Side-chain substitutions in a minibinder against a transcription factor from Candidatus Methanomassiliicoccus intestinalis

Target sequence, possibly a single domain of the protein: MIKYKVAQLCQQDALSIIPIEKIAVDMEKTTEHLIKNGFLTENQTVMVTASKDKVIVSIYKNGRILVSGTTSKEAAEKIGREIYEIQEQKDACTSK

Starting binder sequence: SARFMRLLRYLGEAYKEVAKEEGPSKKDLAEAAIIVEFVLKMAKSAKSMRRMGKMHAESAGFSKSKKRLVRNLVEKVIKKMNN

A model of the two together, with the target as the first chain:
Amino acid sequence: MIKYKVAQLCQQDALSIIPIEKIAVDMEKTTEHLIKNGFLTENQTVMVTASKDKVIVSIYKNGRILVSGTTSKEAAEKIGREIYEIQEQKDACTSK
Amino acid sequence: SARFMRLLRYLGEAYKEVAKEEGPSKKDLAEAAIIVEFVLKMAKSAKSMRRMGKMHAESAGFSKSKKRLVRNLVEKVIKKMNN
Repeated sequence: MIKYKVAQLCQQDALSIIPIEKIAVDMEKTTEHLIKNGFLTENQTVMVTASKDKVIVSIYKNGRILVSGTTSKEAAEKIGREIYEIQEQKDACTSK
Repeated sequence: SARFMRLLRYLGEAYKEVAKEEGPSKKDLAEAAIIVEFVLKMAKSAKSMRRMGKMHAESAGFSKSKKRLVRNLVEKVIKKMNN
């Protein structure tokens, strides 16, 4: 289980999700998952961006996630955990 | 939107100006421009563009020189907005 902290970014209506330990995000797998789950998703190599309703998410290879369009820490954390769970799936015994 | 398309035009001009400056690699400048394009799409004011540019460049793990490219592009776009 990936541990993280949440920081509210002053004057931006954005929340930052920062992993406690370094992780590597699988950008292609993350993009595919988000498309399947109804996000308008774009993999721009530097970052994956995804939007649904008025929430916009930016995901970086180092595991940092920026969530804008909401002020709810719970909503941002739910999104962050969903993305981190994708990374944990590649360690499953069915992932070959 | 007409506003976003105008900002993209300004970014293209800023890109050419920075590319003429000695130092930056074309790869680094292109990566910086990707960040700035997204920032211009999302930000509602010059102040927001500056903050978002810094925030996204930091989150991307950009080197100090790449962070400066993002800042430089943002400032040049803002200057063109004021003309």

The site is a set of target strands and their adjoining loops. Helix 2 of the binder lies against target Gln44, Val46, Met47, Thr49 and Ile56, while helix 3 meets target Leu9, Gln12, Tyr60, Asn62, Arg64 and Leu66. All structures and effects on binding are computed, not measured.

Step 1. The predicted affinity conferred by Ile35Phe, Met55His and His56Leu falls far below that of the starting design. The variant has no reliable placement on the target. Leucine cannot make the hydrogen bond from binder His56 to target Tyr60, a plausible cost, although the other substitutions also alter contact residues.

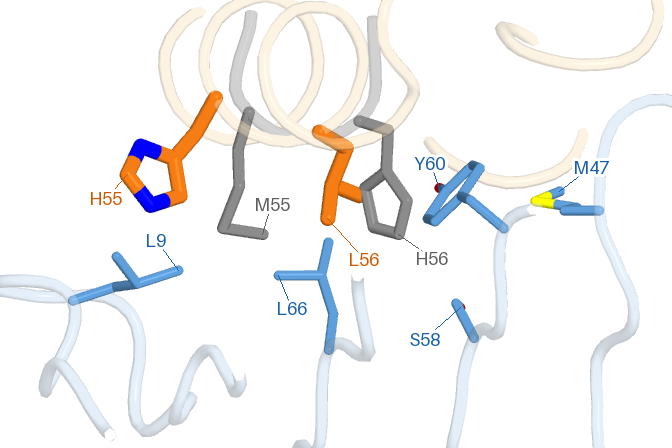
Met55His and His56Leu, overlaid on the earlier pose, with old side chains gray, new ones orange and target residues, including Leu9, Tyr60 and Leu66, blue. Each close-up shows one of several predicted models, with close polar atoms joined by dashes; the text follows the consensus of the predictions, so the two can differ.

Step 2. With Glu31Trp, the modelled hold of the binder on the target loosens. Both side chains rest against target Val46, so the large ring finds no new partner. The contacts do not otherwise explain the decline.

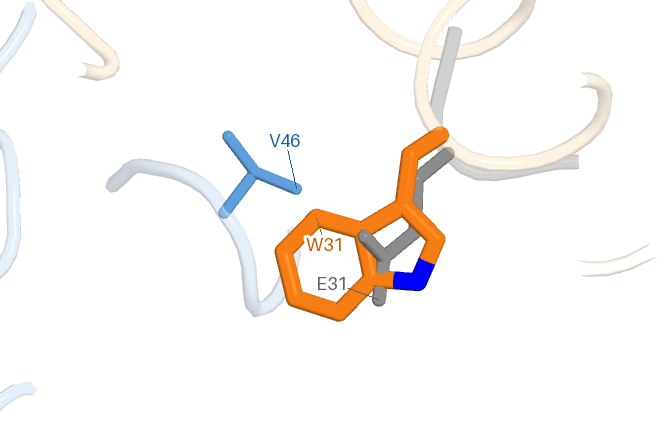
Glu31Trp beside target Val46.

Step 3. For Met42Tyr, Arg51Met and Met55Tyr, predicted binding is about flat, and the substitutions are not kept. Binder position 42 stays on target Ile56, position 51 nearly loses target Gln12, and position 55 keeps target Leu9 but leaves Leu66. New contacts may compensate: binder Ile35 reaches target Tyr60, and binder Lys47 hydrogen-bonds to target Gln11.

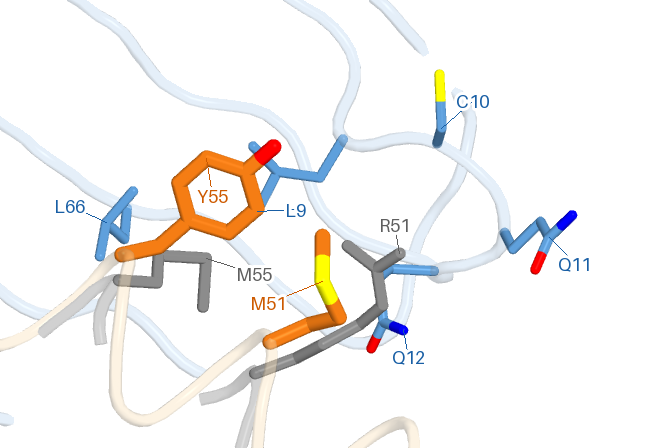
Met55Tyr and Arg51Met with target Leu9, Gln11, Gln12 and Leu66.

Step 4. The combination of Glu31Tyr and Ala60Tyr greatly weakens the predicted interaction. No dependable binding geometry emerges. Binder Ala60 sits directly against target Tyr60, where an added ring may not fit, but its effect cannot be separated from that of the tyrosine introduced beside target Val46.

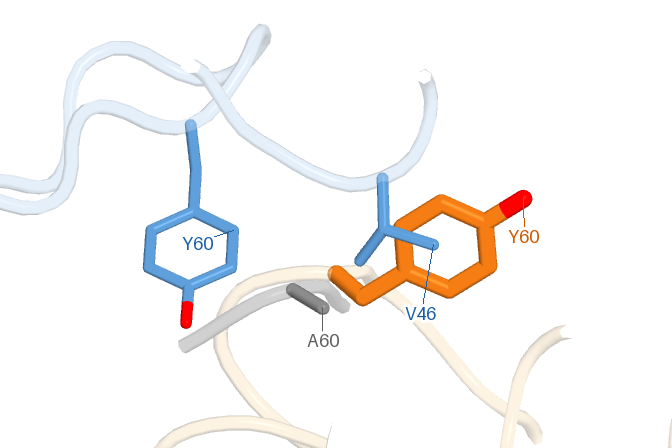
Binder Ala60Tyr with target Val46 and Tyr60.

Step 5. Following Ile35Val, Arg51Asn and Ala60Ile, the binder is expected to bind more weakly. Its new contacts are uncertain. The substitutions shorten the side chains that met target Val46, Met47 and Gln12 and add branched bulk beside target Tyr60, any of which could spoil the fit.

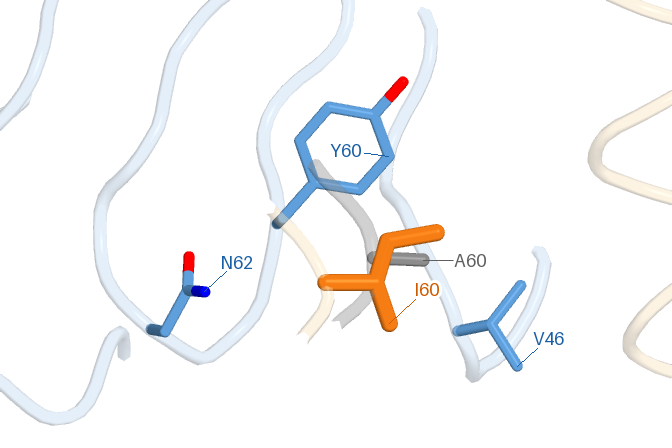
Ala60Ile with target Val46, Tyr60 and Asn62.

Step 6. Together, Ile35Phe, Met55Phe and Glu58Leu seem to diminish computed affinity sharply. The model does not settle on an arrangement. Binder Glu58 only grazed target Arg64, so suspicion falls more on the rigid rings replacing aliphatic chains at target Val46 and Met47 and at Leu9 and Leu66.

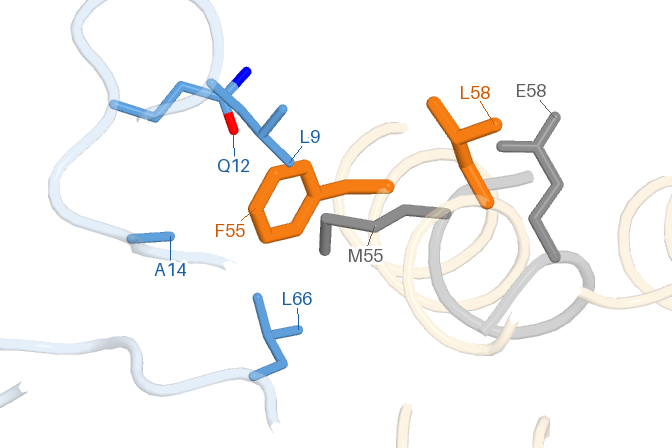
Met55Phe and Glu58Leu with target Leu9, Gln12, Ala14 and Leu66.

Step 7. The predicted affinity conferred by Glu31Asp roughly equals that of the starting design, which remains the best design so far. The shorter acid still touches target Val46. Binder Ile34 also reaches that valine, and binder Lys41 forms a salt bridge with target Glu42, without evident net benefit.

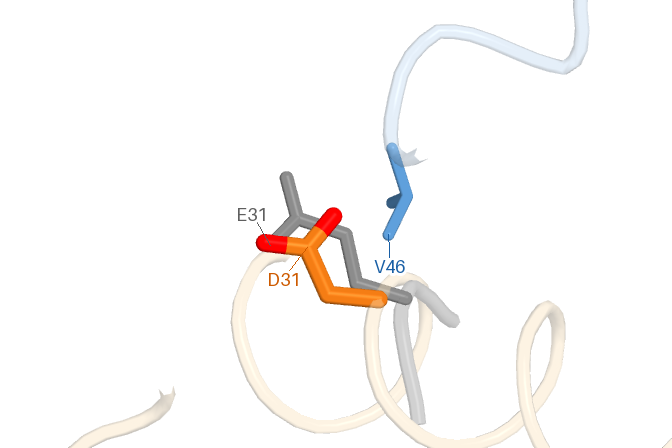
Glu31Asp beside target Val46.

Step 8. With Ala60Pro, the modelled hold on the target loosens greatly. The binder can no longer be placed with confidence. Proline lacks a backbone amide hydrogen and restricts the chain, so it probably distorts the end of helix 3, where alanine lay against target Tyr60.

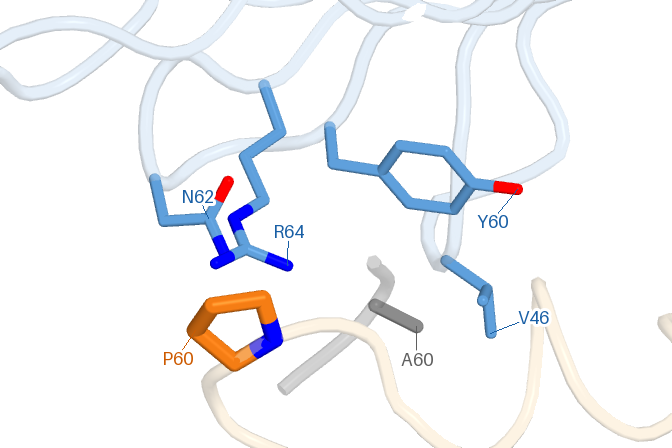
Ala60Pro, overlaid on the earlier pose, with target Val46, Tyr60, Asn62 and Arg64.

Step 9. For Phe38Asn and Ser59Met, predicted binding is up, and both are carried forward. Binder Met59 keeps the serine's contacts with target Tyr60, Arg64 and Leu66 and its backbone hydrogen bond to Asn62, while extending to Ser16 and Ile65. Binder Asn38 gives up target Thr49 and Ile56, keeps Met47 and hydrogen-bonds to Gln44. Elsewhere, binder Ile34 meets target Val46, binder Lys41 pairs with target Glu42, and binder Glu58 gains a backbone hydrogen bond to target Arg64. The flexible methionine plausibly buries more surface while the asparagine suits a polar neighbour, but neither is tested alone.

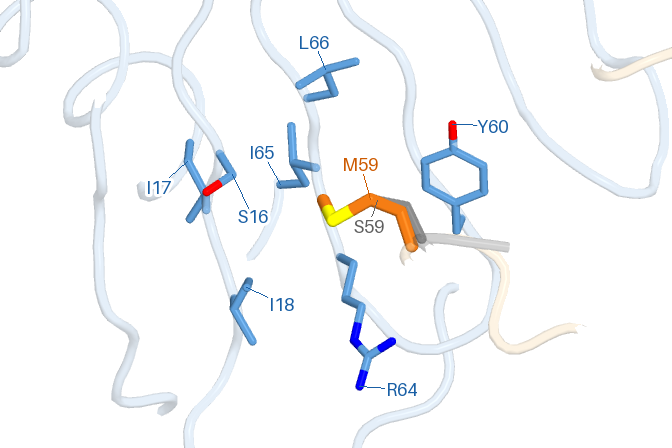
Ser59Met with target Ser16, Ile18, Tyr60, Arg64, Ile65 and Leu66.

Step 10. The combination of Ile35Arg, Glu37Leu and Phe62Tyr greatly weakens the predicted interaction relative to the best design so far. The complex is too uncertain to yield contacts. Binder Ile35 lay at the edge of target Met47 and Tyr60, where a charge may be poorly accommodated. Changing binder Phe62, on target Val46, or binder Glu37, near target Gln44, could also contribute.

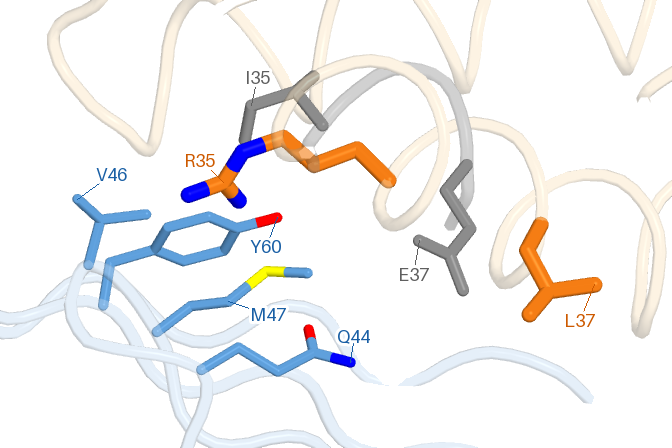
Ile35Arg and Glu37Leu with target Gln44, Val46, Met47 and Tyr60.

Step 11. Following His56Lys and Glu58Lys, the binder is expected to bind far more weakly. No trustworthy placement results. The histidine that bonded to target Tyr60 and leaned on Leu66 is gone, and the added positive charge may be unfavorable near target Arg64.

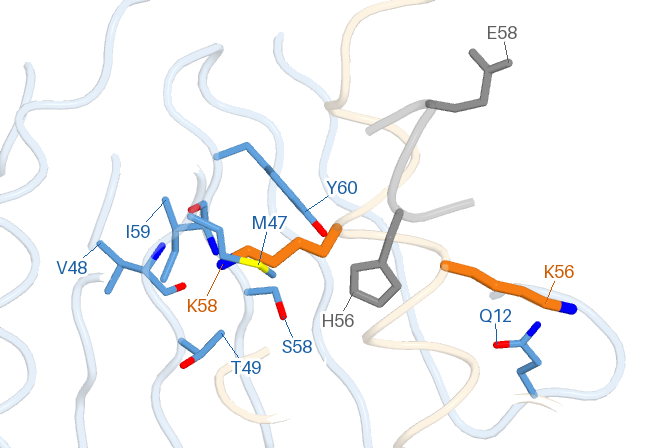
His56Lys and Glu58Lys, overlaid on the earlier pose, with target Gln12, Met47, Thr49, Ser58 and Tyr60.

Step 12. Together, Arg51Glu and Ala60Leu seem to diminish computed affinity severely. The binding geometry is unresolved. The first reverses the charge of a side chain that hydrogen-bonded to target Gln11, and the second again puts bulk beside target Tyr60. Every variant replacing binder Ala60 has fared worse, which suggests tight space there.

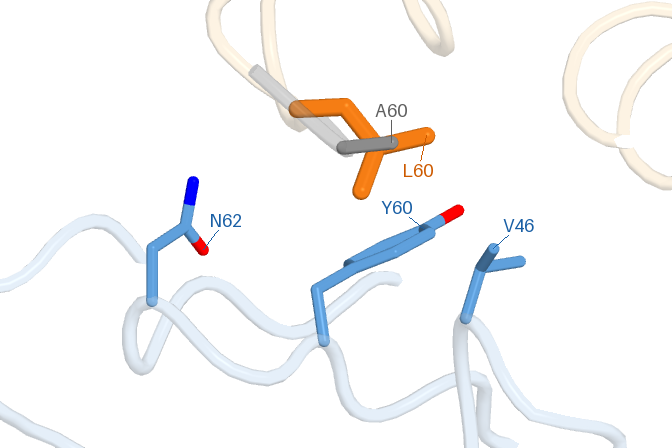
Ala60Leu with target Val46, Tyr60 and Asn62.

Step 13. The predicted affinity conferred by Ile34Met and Glu37Pro trails that of the best design so far. Binder Met34 keeps target Val46 but loses Gln44, and binder Pro37 makes no stable contact. The salt bridge from binder Lys41 to target Glu42 disappears, although contacts form elsewhere with target Gln12, Ile56 and Ser68. Proline within helix 2 may disturb its shape.

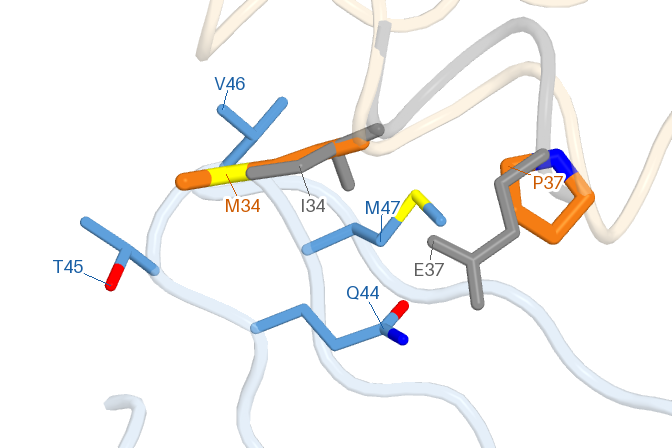
Ile34Met and Glu37Pro with target Gln44, Thr45, Val46 and Met47.

Step 14. With Arg51Tyr, the modelled hold on the target tightens greatly, and the substitution is kept. The arginine hydrogen-bonded to target Gln11, whereas the tyrosine lies against Leu9 and Gln12 in the same loop. A broad ring probably covers this partly hydrophobic surface better than a mobile charged chain does. Binder Ile35, Lys41 and Met42 also gain contacts with target Tyr60, Ile56 and Ser68, respectively. The improvement comes despite losing the salt bridge to target Glu42 and the contact of binder Met59 with target Ile65.

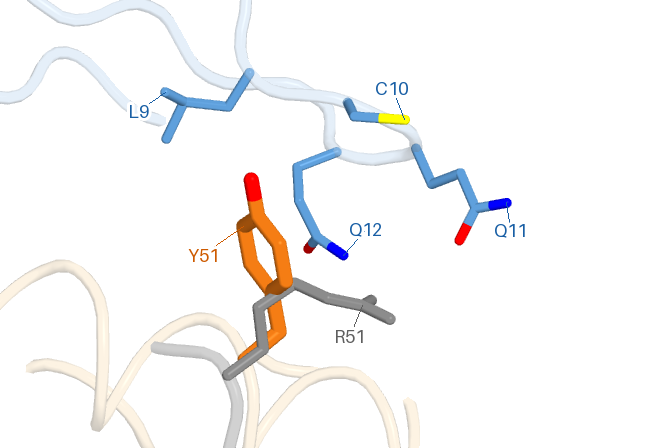
Arg51Tyr with target Leu9, Cys10, Gln11 and Gln12.

Step 15. For Ile34Gln, Ser48Tyr and Met55Glu, predicted binding is up, and all three are kept. Where isoleucine only touched the target, binder Gln34 hydrogen-bonds to the backbone of target Thr45 and Val46 and to the Thr45 side chain. Binder Tyr48 loses the serine's hydrogen bond to target Gln12 and merely brushes the surface, while binder Glu55 retains target Leu9 and Leu66. Binder Asn38 switches its hydrogen bond from target Gln44 to Ser58, binder Ile35 shifts from target Met47 to Val46, and the salt bridge to target Glu42 returns. The glutamine amide, both donor and acceptor, is a plausible source of the gain, though it is not isolated.

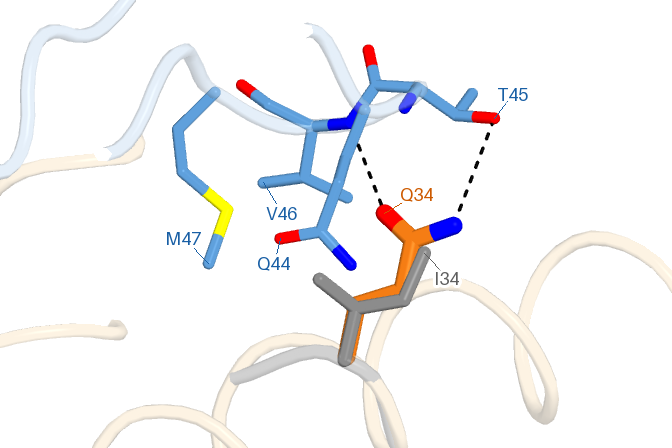
Ile34Gln with target Gln44, Thr45, Val46 and Met47.

Step 16. His56Ile greatly weakens the predicted interaction. Isoleucine still contacts target Leu66 but cannot hydrogen-bond to Tyr60, and binder Ile35 also loses that tyrosine amid other contact shifts. This single substitution suggests that hydrophobic contact cannot replace the histidine's polar ring, consistent with steps 1 and 11.

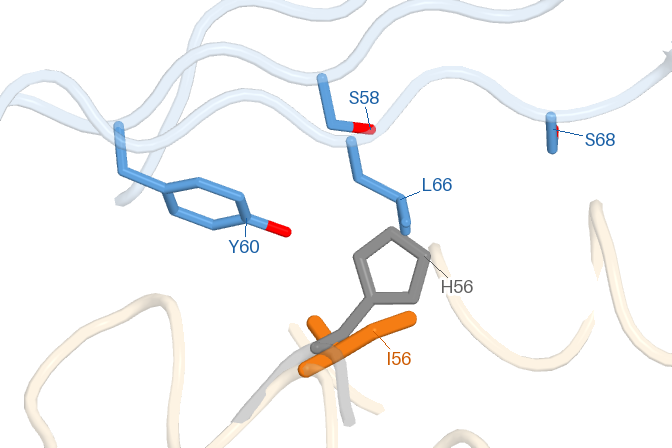
His56Ile with target Ser58, Tyr60, Leu66 and Ser68.

The best design overall comes from step 15 and is predicted to bind far more strongly than the start. It carries Ile34Gln, Phe38Asn, Ser48Tyr, Arg51Tyr, Met55Glu and Ser59Met, and its interface is modelled with confidence.

Final binder sequence: SARFMRLLRYLGEAYKEVAKEEGPSKKDLAEAAQIVENVLKMAKSAKYMRYMGKEHAEMAGFSKSKKRLVRNLVEKVIKKMNN

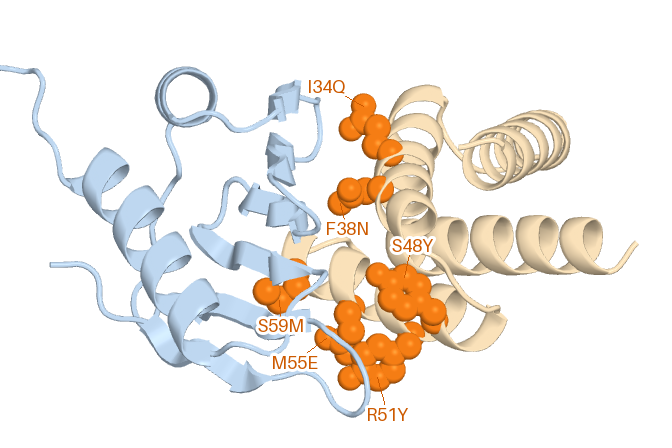
The final complex, with the target pale blue, the binder pale orange and side chains that differ from the start as orange spheres.

On binder helix 3, the predictions most clearly favor tyrosine at 51, against target Leu9 and Gln12, and histidine at 56, hydrogen-bonded to target Tyr60. Combined substitutions also support a long, flexible methionine at binder position 59 and a small alanine at 60, both beside that target tyrosine. On helix 2 they favor amides at 34 and 38, bonding to the target's Thr45–Val46 loop and Ser58, with binder Ile35 retained. Either acid serves at binder position 31, where tryptophan does worse. The predictions disfavor replacing binder His56 and, with less certainty where substitutions came together, bulk at 60, a ring or charge at 35, and proline in either contacting helix.